# How a Small Helical Binder Meets Interleukin-1 Family Member 10

Interleukin-1 family member 10 belongs to the interleukin-1 family of signalling proteins. The version here comes from Cynocephalidae, the colugos, and the sequence may cover only one domain of it.

Target sequence: MCSLPMARYYIIKDADQKAVYVRDSQLLVGDPEADNCCAEKICVLPNRGLDRTKVPILLGIQGGSRCLACVETGEGPSLQLEDVCIEDLYKGGEQATRFTFFQSSLGSAFRLEAAAWPGWFLCGPAKPQQPVRLTEESEPSARTKFYFEQSR

The binder is a minibinder, a compact bundle of helices. Each round tested a substitution on the best design so far, beginning with this one.

Starting binder sequence: SKEEILEELKKKVFKALKKTASESKVKYSEEYIKFLTKLAVDAVEDPETSEKEIIAAVKALKEFMDMSEENYKELRKIMVALYRVKRAQ

Predicted structure:
Amino acid sequence: MCSLPMARYYIIKDADQKAVYVRDSQLLVGDPEADNCCAEKICVLPNRGLDRTKVPILLGIQGGSRCLACVETGEGPSLQLEDVCIEDLYKGGEQATRFTFFQSSLGSAFRLEAAAWPGWFLCGPAKPQQPVRLTEESEPSARTKFYFEQSR
Amino acid sequence: SKEEILEELKKKVFKALKKTASESKVKYSEEYIKFLTKLAVDAVEDPETSEKEIIAAVKALKEFMDMSEENYKELRKIMVALYRVKRAQ
Repeated sequence: MCSLPMARYYIIKDADQKAVYVRDSQLLVGDPEADNCCAEKICVLPNRGLDRTKVPILLGIQGGSRCLACVETGEGPSLQLEDVCIEDLYKGGEQATRFTFFQSSLGSAFRLEAAAWPGWFLCGPAKPQQPVRLTEESEPSARTKFYFEQSR
Repeated sequence: SKEEILEELKKKVFKALKKTASESKVKYSEEYIKFLTKLAVDAVEDPETSEKEIIAAVKALKEFMDMSEENYKELRKIMVALYRVKRAQ
């Protein structure tokens, strides 16, 4: 578990109230109970070392022992889950850019832009029980709205 | 009403953080201040958070933003008040 007092844990849901969860080392959106899973408690922590004119955040799973990362594939970025402690990324600044998302508000929802890949956002699947992906902003029908609910 | 008092205290948290940001050498967007405010307020709204943990969170914000001692004491007072009003029966 992340011991930093700045860390907060949220259940992240899409516009259809489907939850983000983890199965087989993949980040999925859907009904976790249908996969014998629970909604993931996502650890949210700022990237302390980056420009504060945007909102640079880190997203951890499994108590912050693994983090969401953007990885270059030659055809754009791909979302991966990497074994890195979120506390080690907190002061990482530019060295942690591929783990960083810029949070922006859209009403009560948020969008999460990959800091290493401007214009690419976390995107939920059209069908439930499918992976979270990265998508280019030019797709207006993309499911890029997420809601952060406190886990209790 | 309790709800009105809670909303006023939440606005005071935002204003206190904005004041600290305005005095900082580091530039903050208003959206970043809202993000920090949300983290602080959500900590208070978590029923499992203790008052000691709220004070620890304020100390972490002090170090995070390099707050003056005066600004830290003001924020701590507001956050403890918010915590106690939230927990009041």

Everything reported below, structures and outcomes alike, was computed by a structural model; it is plausible, but no experiment has checked it.

The target's site has two characters. One is greasy: Met6, Val44, Pro46, Val55, Pro56 and Ile57 offer nonpolar surface. The other is polar and largely positive, with Arg8, Arg48, Arg52 and Lys54, joined by Tyr10 and Gln150. In the starting model, the binder's helix 2 lay across much of this surface. Its Phe35 sat among Val44, Pro46, Val55 and Ile57, while Asp46, just past the helix, formed a salt bridge with Arg8. Helix 3 covered Met6 and Pro5, and the loop before helix 2 ran along Arg52 and Thr53.

## Helix 3 over Met6

The first round made the substitution Leu61Tyr. Leu61 sat on the binder's helix 3, where its side chain packed against the target's Met6. The variant was predicted to be probably a better binder, and it became the best design so far. Tyr61 still packed on Met6, while elsewhere the binder's Leu39 picked up contact with the target's Tyr10 and Ala56 with Pro5. A likely reason is that a broad aromatic ring covers a flexible, greasy methionine well.

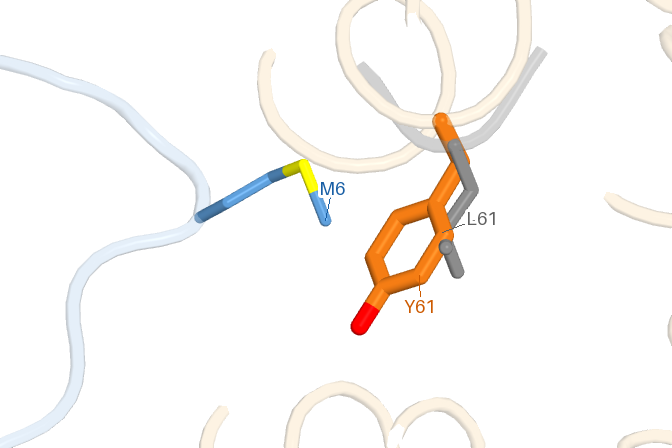
Close-up of Leu61Tyr near the target's Met6, with the old side chain in gray, the new one in orange and the target in blue. Throughout, dashed lines are the polar contacts of just the one model drawn; the discussion ignores those that don't recur across predictions.

## Along helix 2

Next came Ala40Phe, in the middle of helix 2. Ala40 had no steady contact with the target. With phenylalanine introduced, the predicted verdict for binding was impairment, so alanine stayed. Phe40 found no steady contact with the target either, so the interface doesn't explain the result. The much larger side chain may have crowded the binder itself.

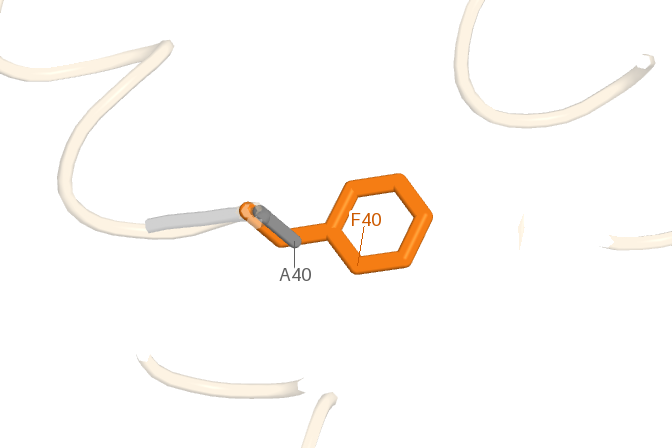
Close-up of Ala40Phe, where no target residue is close enough to be drawn.

Glu31His changed a residue near the start of helix 2. Glu31 packed on the target's Val55 and hydrogen-bonded to Ser105. I'd call this one a predicted loser for binding the target, and Glu31 was kept. His31 lost the hydrogen bond and kept only a faint touch on Val55. That loss of contact may account for the weaker prediction.

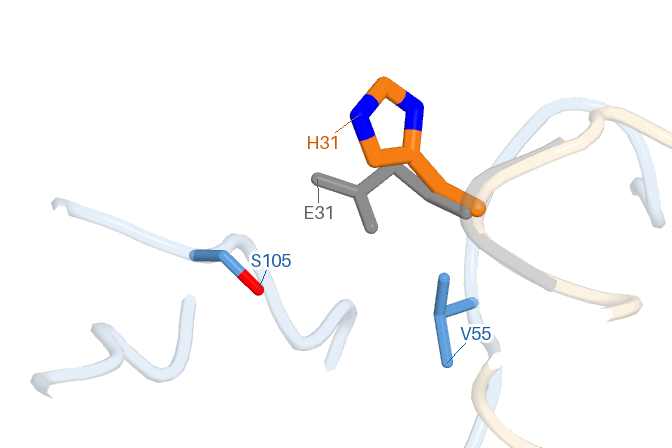
Close-up of Glu31His beside the target's Val55 and Ser105.

One helix position along, Tyr32Glu replaced a tyrosine that packed on the target's Arg52, Val55 and Pro56. With glutamate adopted, the binder was expected to hold the target far more loosely, and Tyr32 was retained. Glu32 still lay against Arg52 but no longer packed on Val55 or Pro56. Neighbors shifted too: Phe35 reached Gln103, and Leu36 and Leu39 packed on Pro46. Those gains evidently didn't compensate, probably because a charged side chain is a poor substitute for an aromatic ring on nonpolar surface.

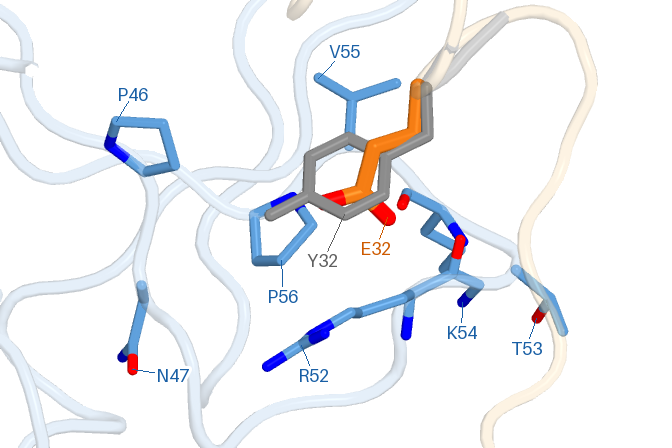
Close-up of Tyr32Glu around the target's Arg52, Val55 and Pro56, with Pro46, Asn47, Thr53 and Lys54 also drawn.

Toward the far end of the helix, Glu45Tyr altered a residue that only grazed the target's Gln150. The target was predicted to associate with this variant about as readily as with the best design so far, which was left unchanged. Tyr45 also made no more than a glancing contact with Gln150. A position so lightly engaged probably has little influence on binding.

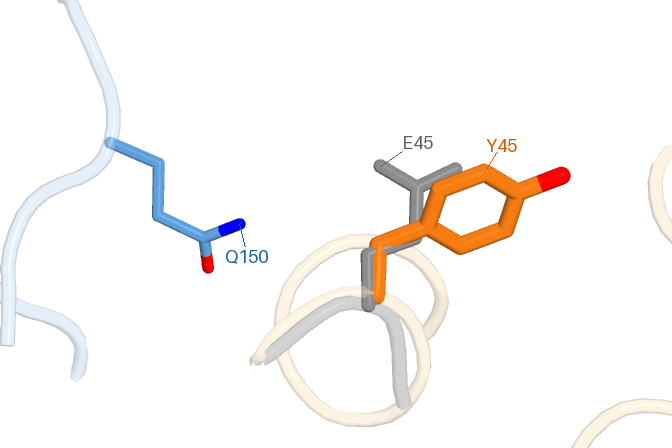
Close-up of Glu45Tyr near the target's Gln150.

The same position was then altered by Glu45Gln, again starting from a glutamate with only that slight contact. The binder's predicted grip on the target was kept about as it was, and Glu45 remained. This time the new side chain did form a hydrogen bond with Gln150. A single polar contact at the rim, where water can compete for it, may add little.

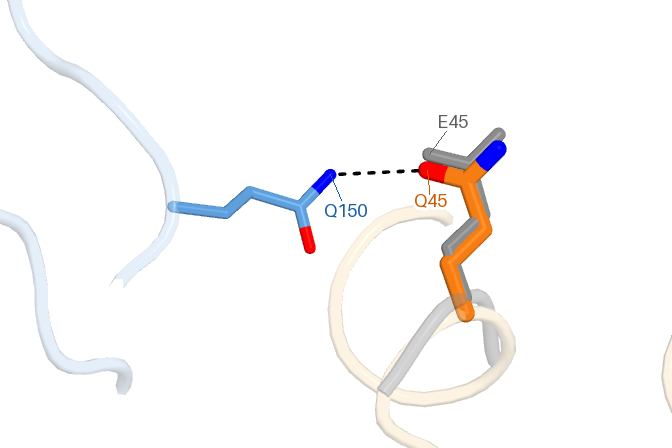
Close-up of Glu45Gln near the target's Gln150.

## Phe64 and the Arg52 loop

Phe64Pro turned to the later part of helix 3. Phe64 packed on the target's Met6, Pro46, Arg48, Arg52 and Tyr90, and its backbone hydrogen-bonded to Arg52. Despite that broad contact, the predicted effect was probably neutral, and phenylalanine stayed in the design. Pro64 kept the backbone hydrogen bond but packed only on Arg48. The binder's Glu63 gained a salt bridge with Arg48, while Glu31 lost its hydrogen bond to Ser105. The new salt bridge may have offset some of the lost packing, though the contacts alone don't settle it.

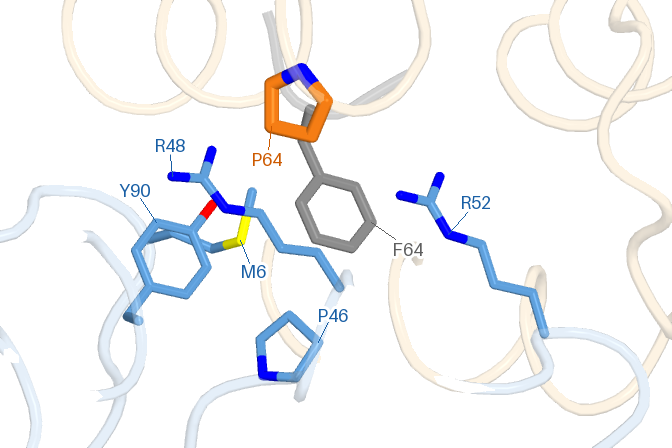
Close-up of Phe64Pro around the target's Met6, Pro46, Arg48, Arg52 and Tyr90.

Phe64Tyr kept an aromatic ring at that position and added a hydroxyl group. The starting point was the same Phe64, with the same wide set of neighbors. If tyrosine were introduced, the modelled verdict would be impairment, so Phe64 held its place. Tyr64 reproduced every contact of the phenylalanine, including the backbone hydrogen bond to Arg52. The added hydroxyl gained no hydrogen bond to the target, and burying it unpaired may have carried a cost.

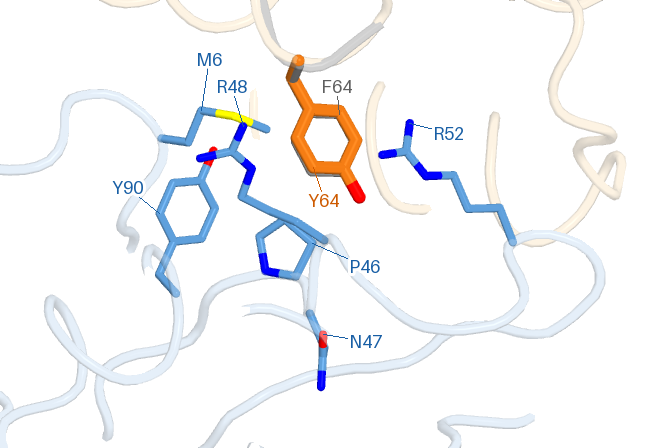
Close-up of Phe64Tyr around the target's Met6, Pro46, Arg48, Arg52 and Tyr90, with Asn47 also drawn.

Lys27Tyr moved to the binder's loop before helix 2, where Lys27 packed on the target's Thr53. I'd call it a loser for binding, going by the prediction, and lysine was kept. Tyr27 still packed on Thr53, but the surroundings changed. Tyr28 lost its hydrogen bond to Arg52, and Phe64 lost its packing on Arg52 while its backbone hydrogen bond moved to Arg48. Glu53 gained a salt bridge with Arg152. The weakened hold on Arg52 is the likeliest explanation.

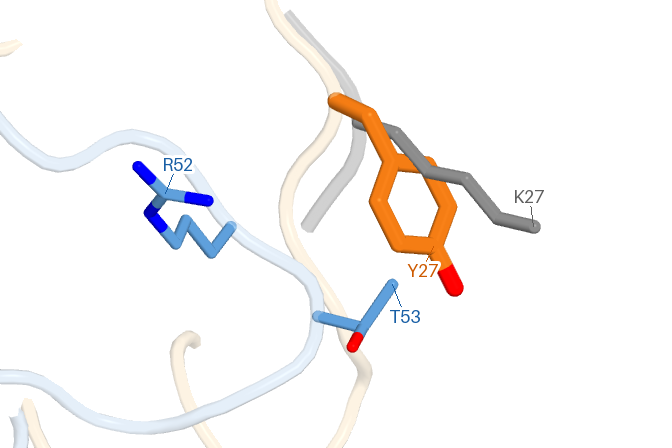
Close-up of Lys27Tyr near the target's Arg52 and Thr53.

## From Tyr10 to Pro5

Asp42Asn changed a helix 2 residue that hydrogen-bonded to the target's Tyr10, packed on Tyr10 and Gln150, and made a backbone hydrogen bond to Gln150. Once asparagine was adopted, the binder was expected to bind the target more loosely, and the aspartate was retained. Asn42 kept the bond to Tyr10 and the packing, but not the backbone hydrogen bond. The two side chains are nearly the same size, so the lost negative charge, in a region that includes the target's Arg8, may be what mattered.

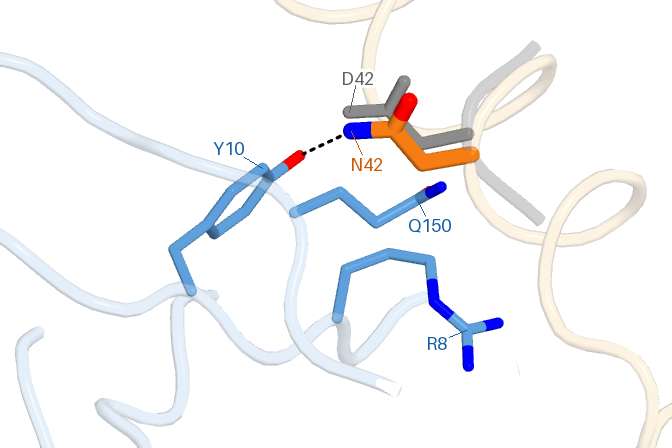
Close-up of Asp42Asn around the target's Arg8, Tyr10 and Gln150.

Ala57Val enlarged a small residue on helix 3 that packed on the target's Pro5. The variant was predicted to associate with the target about as readily as the best design so far, and Ala57 was not replaced. Val57 packed on Pro5 just as alanine had. The extra bulk apparently reached no new part of the target.

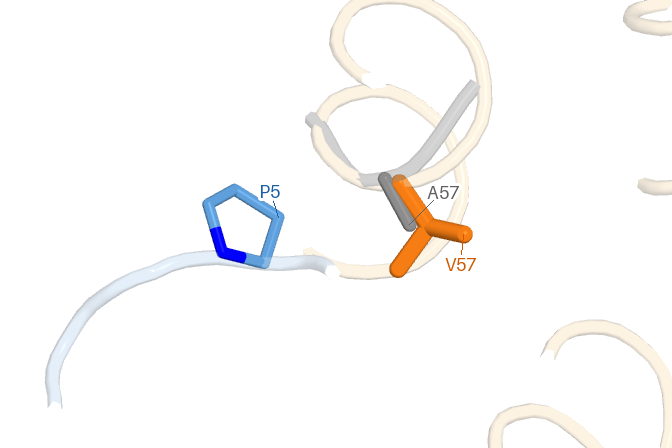
Close-up of Ala57Val beside the target's Pro5.

## Helix 2 and the loop that follows it

Leu36Glu put a charge on helix 2 in place of a leucine that only brushed the target's Met6. This alteration was predicted to loosen the binder's grip severely, so Leu36 stayed. Glu36 did form a salt bridge with Arg48, and Leu39 gained packing on Pro46. Against that, Glu31 lost its hydrogen bond to Ser105, Tyr32 its packing on Val55, and Asp42 its packing on Tyr10. A likely reason is that a charge suited this position badly, disturbing its neighbors more than one salt bridge could repay.

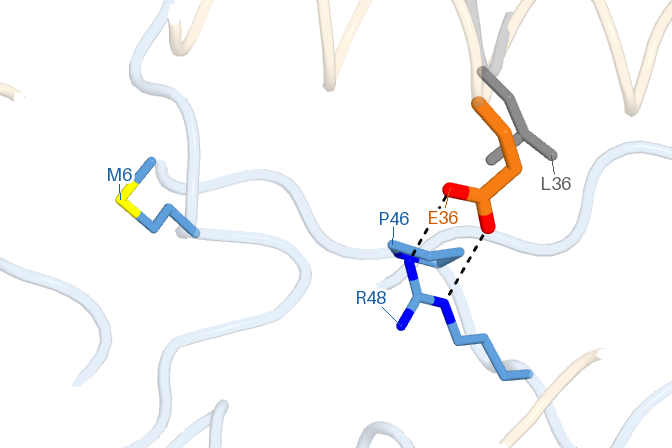
Close-up of Leu36Glu near the target's Met6, Pro46 and Arg48.

Pro47Lys fell in the loop after helix 2, where Pro47 had no steady contact with the target. The computed result was probably a neutral change, and the proline was left in place. Lys47 made no steady contact either, which fits a position with little direct part in binding.

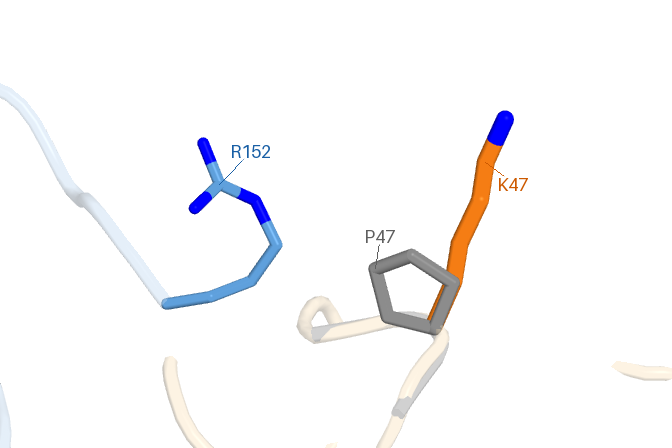
Close-up of Pro47Lys, with the target's Arg152 drawn.

Leu39Tyr returned to the heart of helix 2. Leu39 packed on the target's Arg8 and Tyr10. With tyrosine introduced, the predicted verdict was a large impairment, and leucine was kept. Yet Tyr39 touched more of the target: it packed on Met6, Arg8, Tyr10, Val44 and Pro46, and its side chain hydrogen-bonded to the backbone of Met6, Arg8 and Val44. Meanwhile Phe35 gave up Val44 for Gln103, and Glu31 lost its bond to Ser105. The bulkier residue may have fitted only by pushing its neighbors out of place.

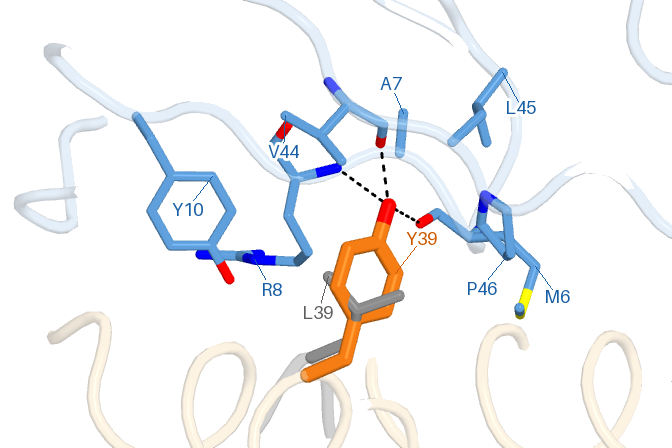
Close-up of Leu39Tyr around the target's Met6, Arg8, Tyr10, Val44 and Pro46, with Ala7 and Leu45 also drawn.

Tyr32Phe removed just the hydroxyl from the tyrosine that packed on Arg52, Val55 and Pro56. I'd call it a predicted winner for binding the target, and it was carried forward alongside Leu61Tyr. Phe32 kept all those contacts and added packing on Pro46. The tyrosine's hydroxyl had made no hydrogen bond to the target, so a fully nonpolar ring probably suited this greasy surface better.

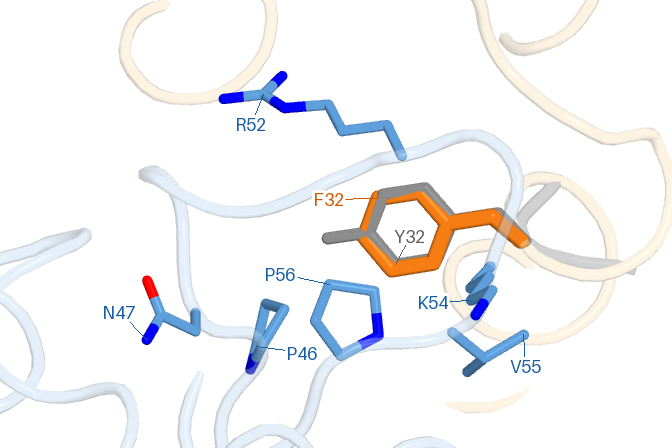
Close-up of Tyr32Phe around the target's Pro46, Arg52, Val55 and Pro56, with Asn47 and Lys54 also drawn.

## Ala57 beside Pro5

Ala57Pro revisited the small helix 3 residue resting on the target's Pro5. Once proline was adopted, the binder was predicted to bind the target more loosely, so alanine remained. Pro57 still packed on Pro5, so the contacts don't explain the drop. Proline fits poorly within a helix, and strain there is a reasonable suspicion.

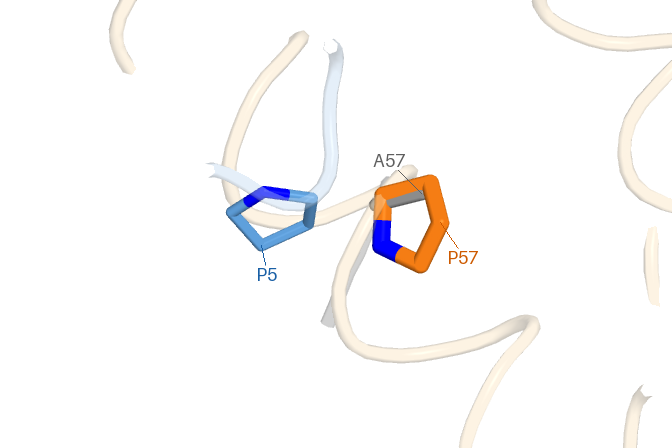
Close-up of Ala57Pro beside the target's Pro5.

Ala57Met tried a long, flexible side chain against the same Pro5. The modelled complex was expected to associate about as readily as the best design so far, and Ala57 was kept. Met57 packed on Pro5 and on nothing further, so its added length seems to have brought no useful new contact.

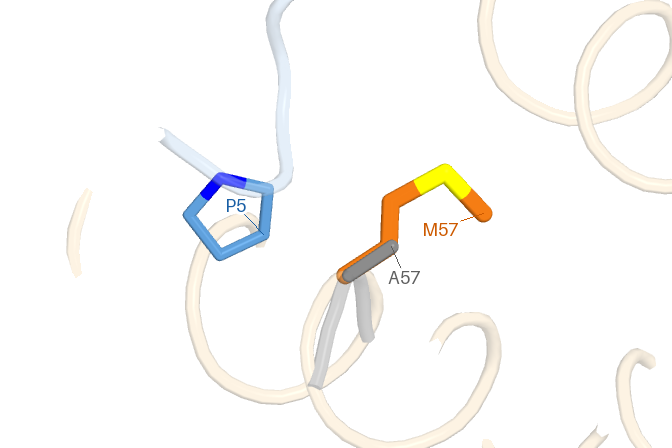
Close-up of Ala57Met beside the target's Pro5.

## The finished design

The best design overall carried two substitutions, Leu61Tyr and Tyr32Phe, and was predicted to bind better than the starting one.

Final binder sequence: SKEEILEELKKKVFKALKKTASESKVKYSEEFIKFLTKLAVDAVEDPETSEKEIIAAVKAYKEFMDMSEENYKELRKIMVALYRVKRAQ

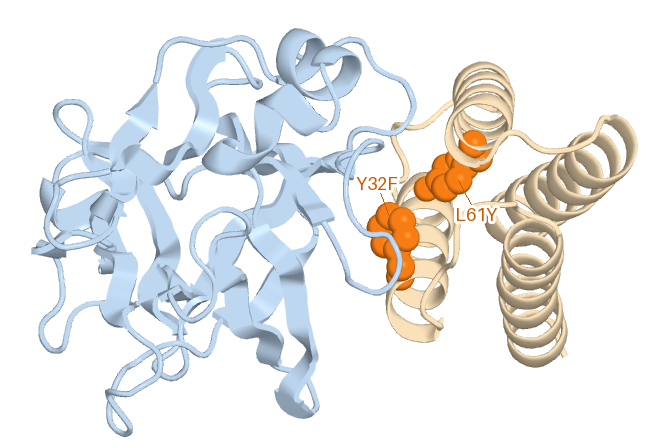
The whole final complex, with the target in pale blue, the binder in pale orange and the side chains that differ from the start as orange spheres.

## What this target wants from a binder

The predictions favored a nonpolar face on helix 2. Position 32 wanted an aromatic ring without a polar group: phenylalanine did better than tyrosine, and glutamate did much worse. Position 36 did not tolerate glutamate, even with a salt bridge to the target's Arg48. Position 39 favored leucine over tyrosine, a warning that more contacts need not mean tighter predicted binding. Phe35, never varied, filled the greasy patch between them.

On helix 3, tyrosine at position 61 suited Met6 better than leucine. Position 64 is less clear: phenylalanine outdid tyrosine, yet proline was predicted to do about as well. Position 57 accepted alanine, valine or methionine against Pro5, but not proline.

Charge and hydrogen bonding appeared to matter at the edges. Aspartate was favored over asparagine at position 42, facing Tyr10 and Gln150, and Asp46 held its salt bridge with Arg8 in the final model, though it was never tested. In the loop before helix 2, lysine at position 27 was favored over tyrosine, perhaps because it left the contacts with Arg52 undisturbed. Glutamate did better than histidine at position 31, but its contacts are absent from the final interface, so their value is doubtful.

Positions 45 and 47 seemed free to vary, at least among the residues tried. Position 40 is different: it doesn't touch the target, yet phenylalanine there was predicted to hurt. For this target, the predictions favor nonpolar side chains that fit the central patch, acidic groups near Arg8 and Tyr10, and restraint with bulk where the helices are already well packed.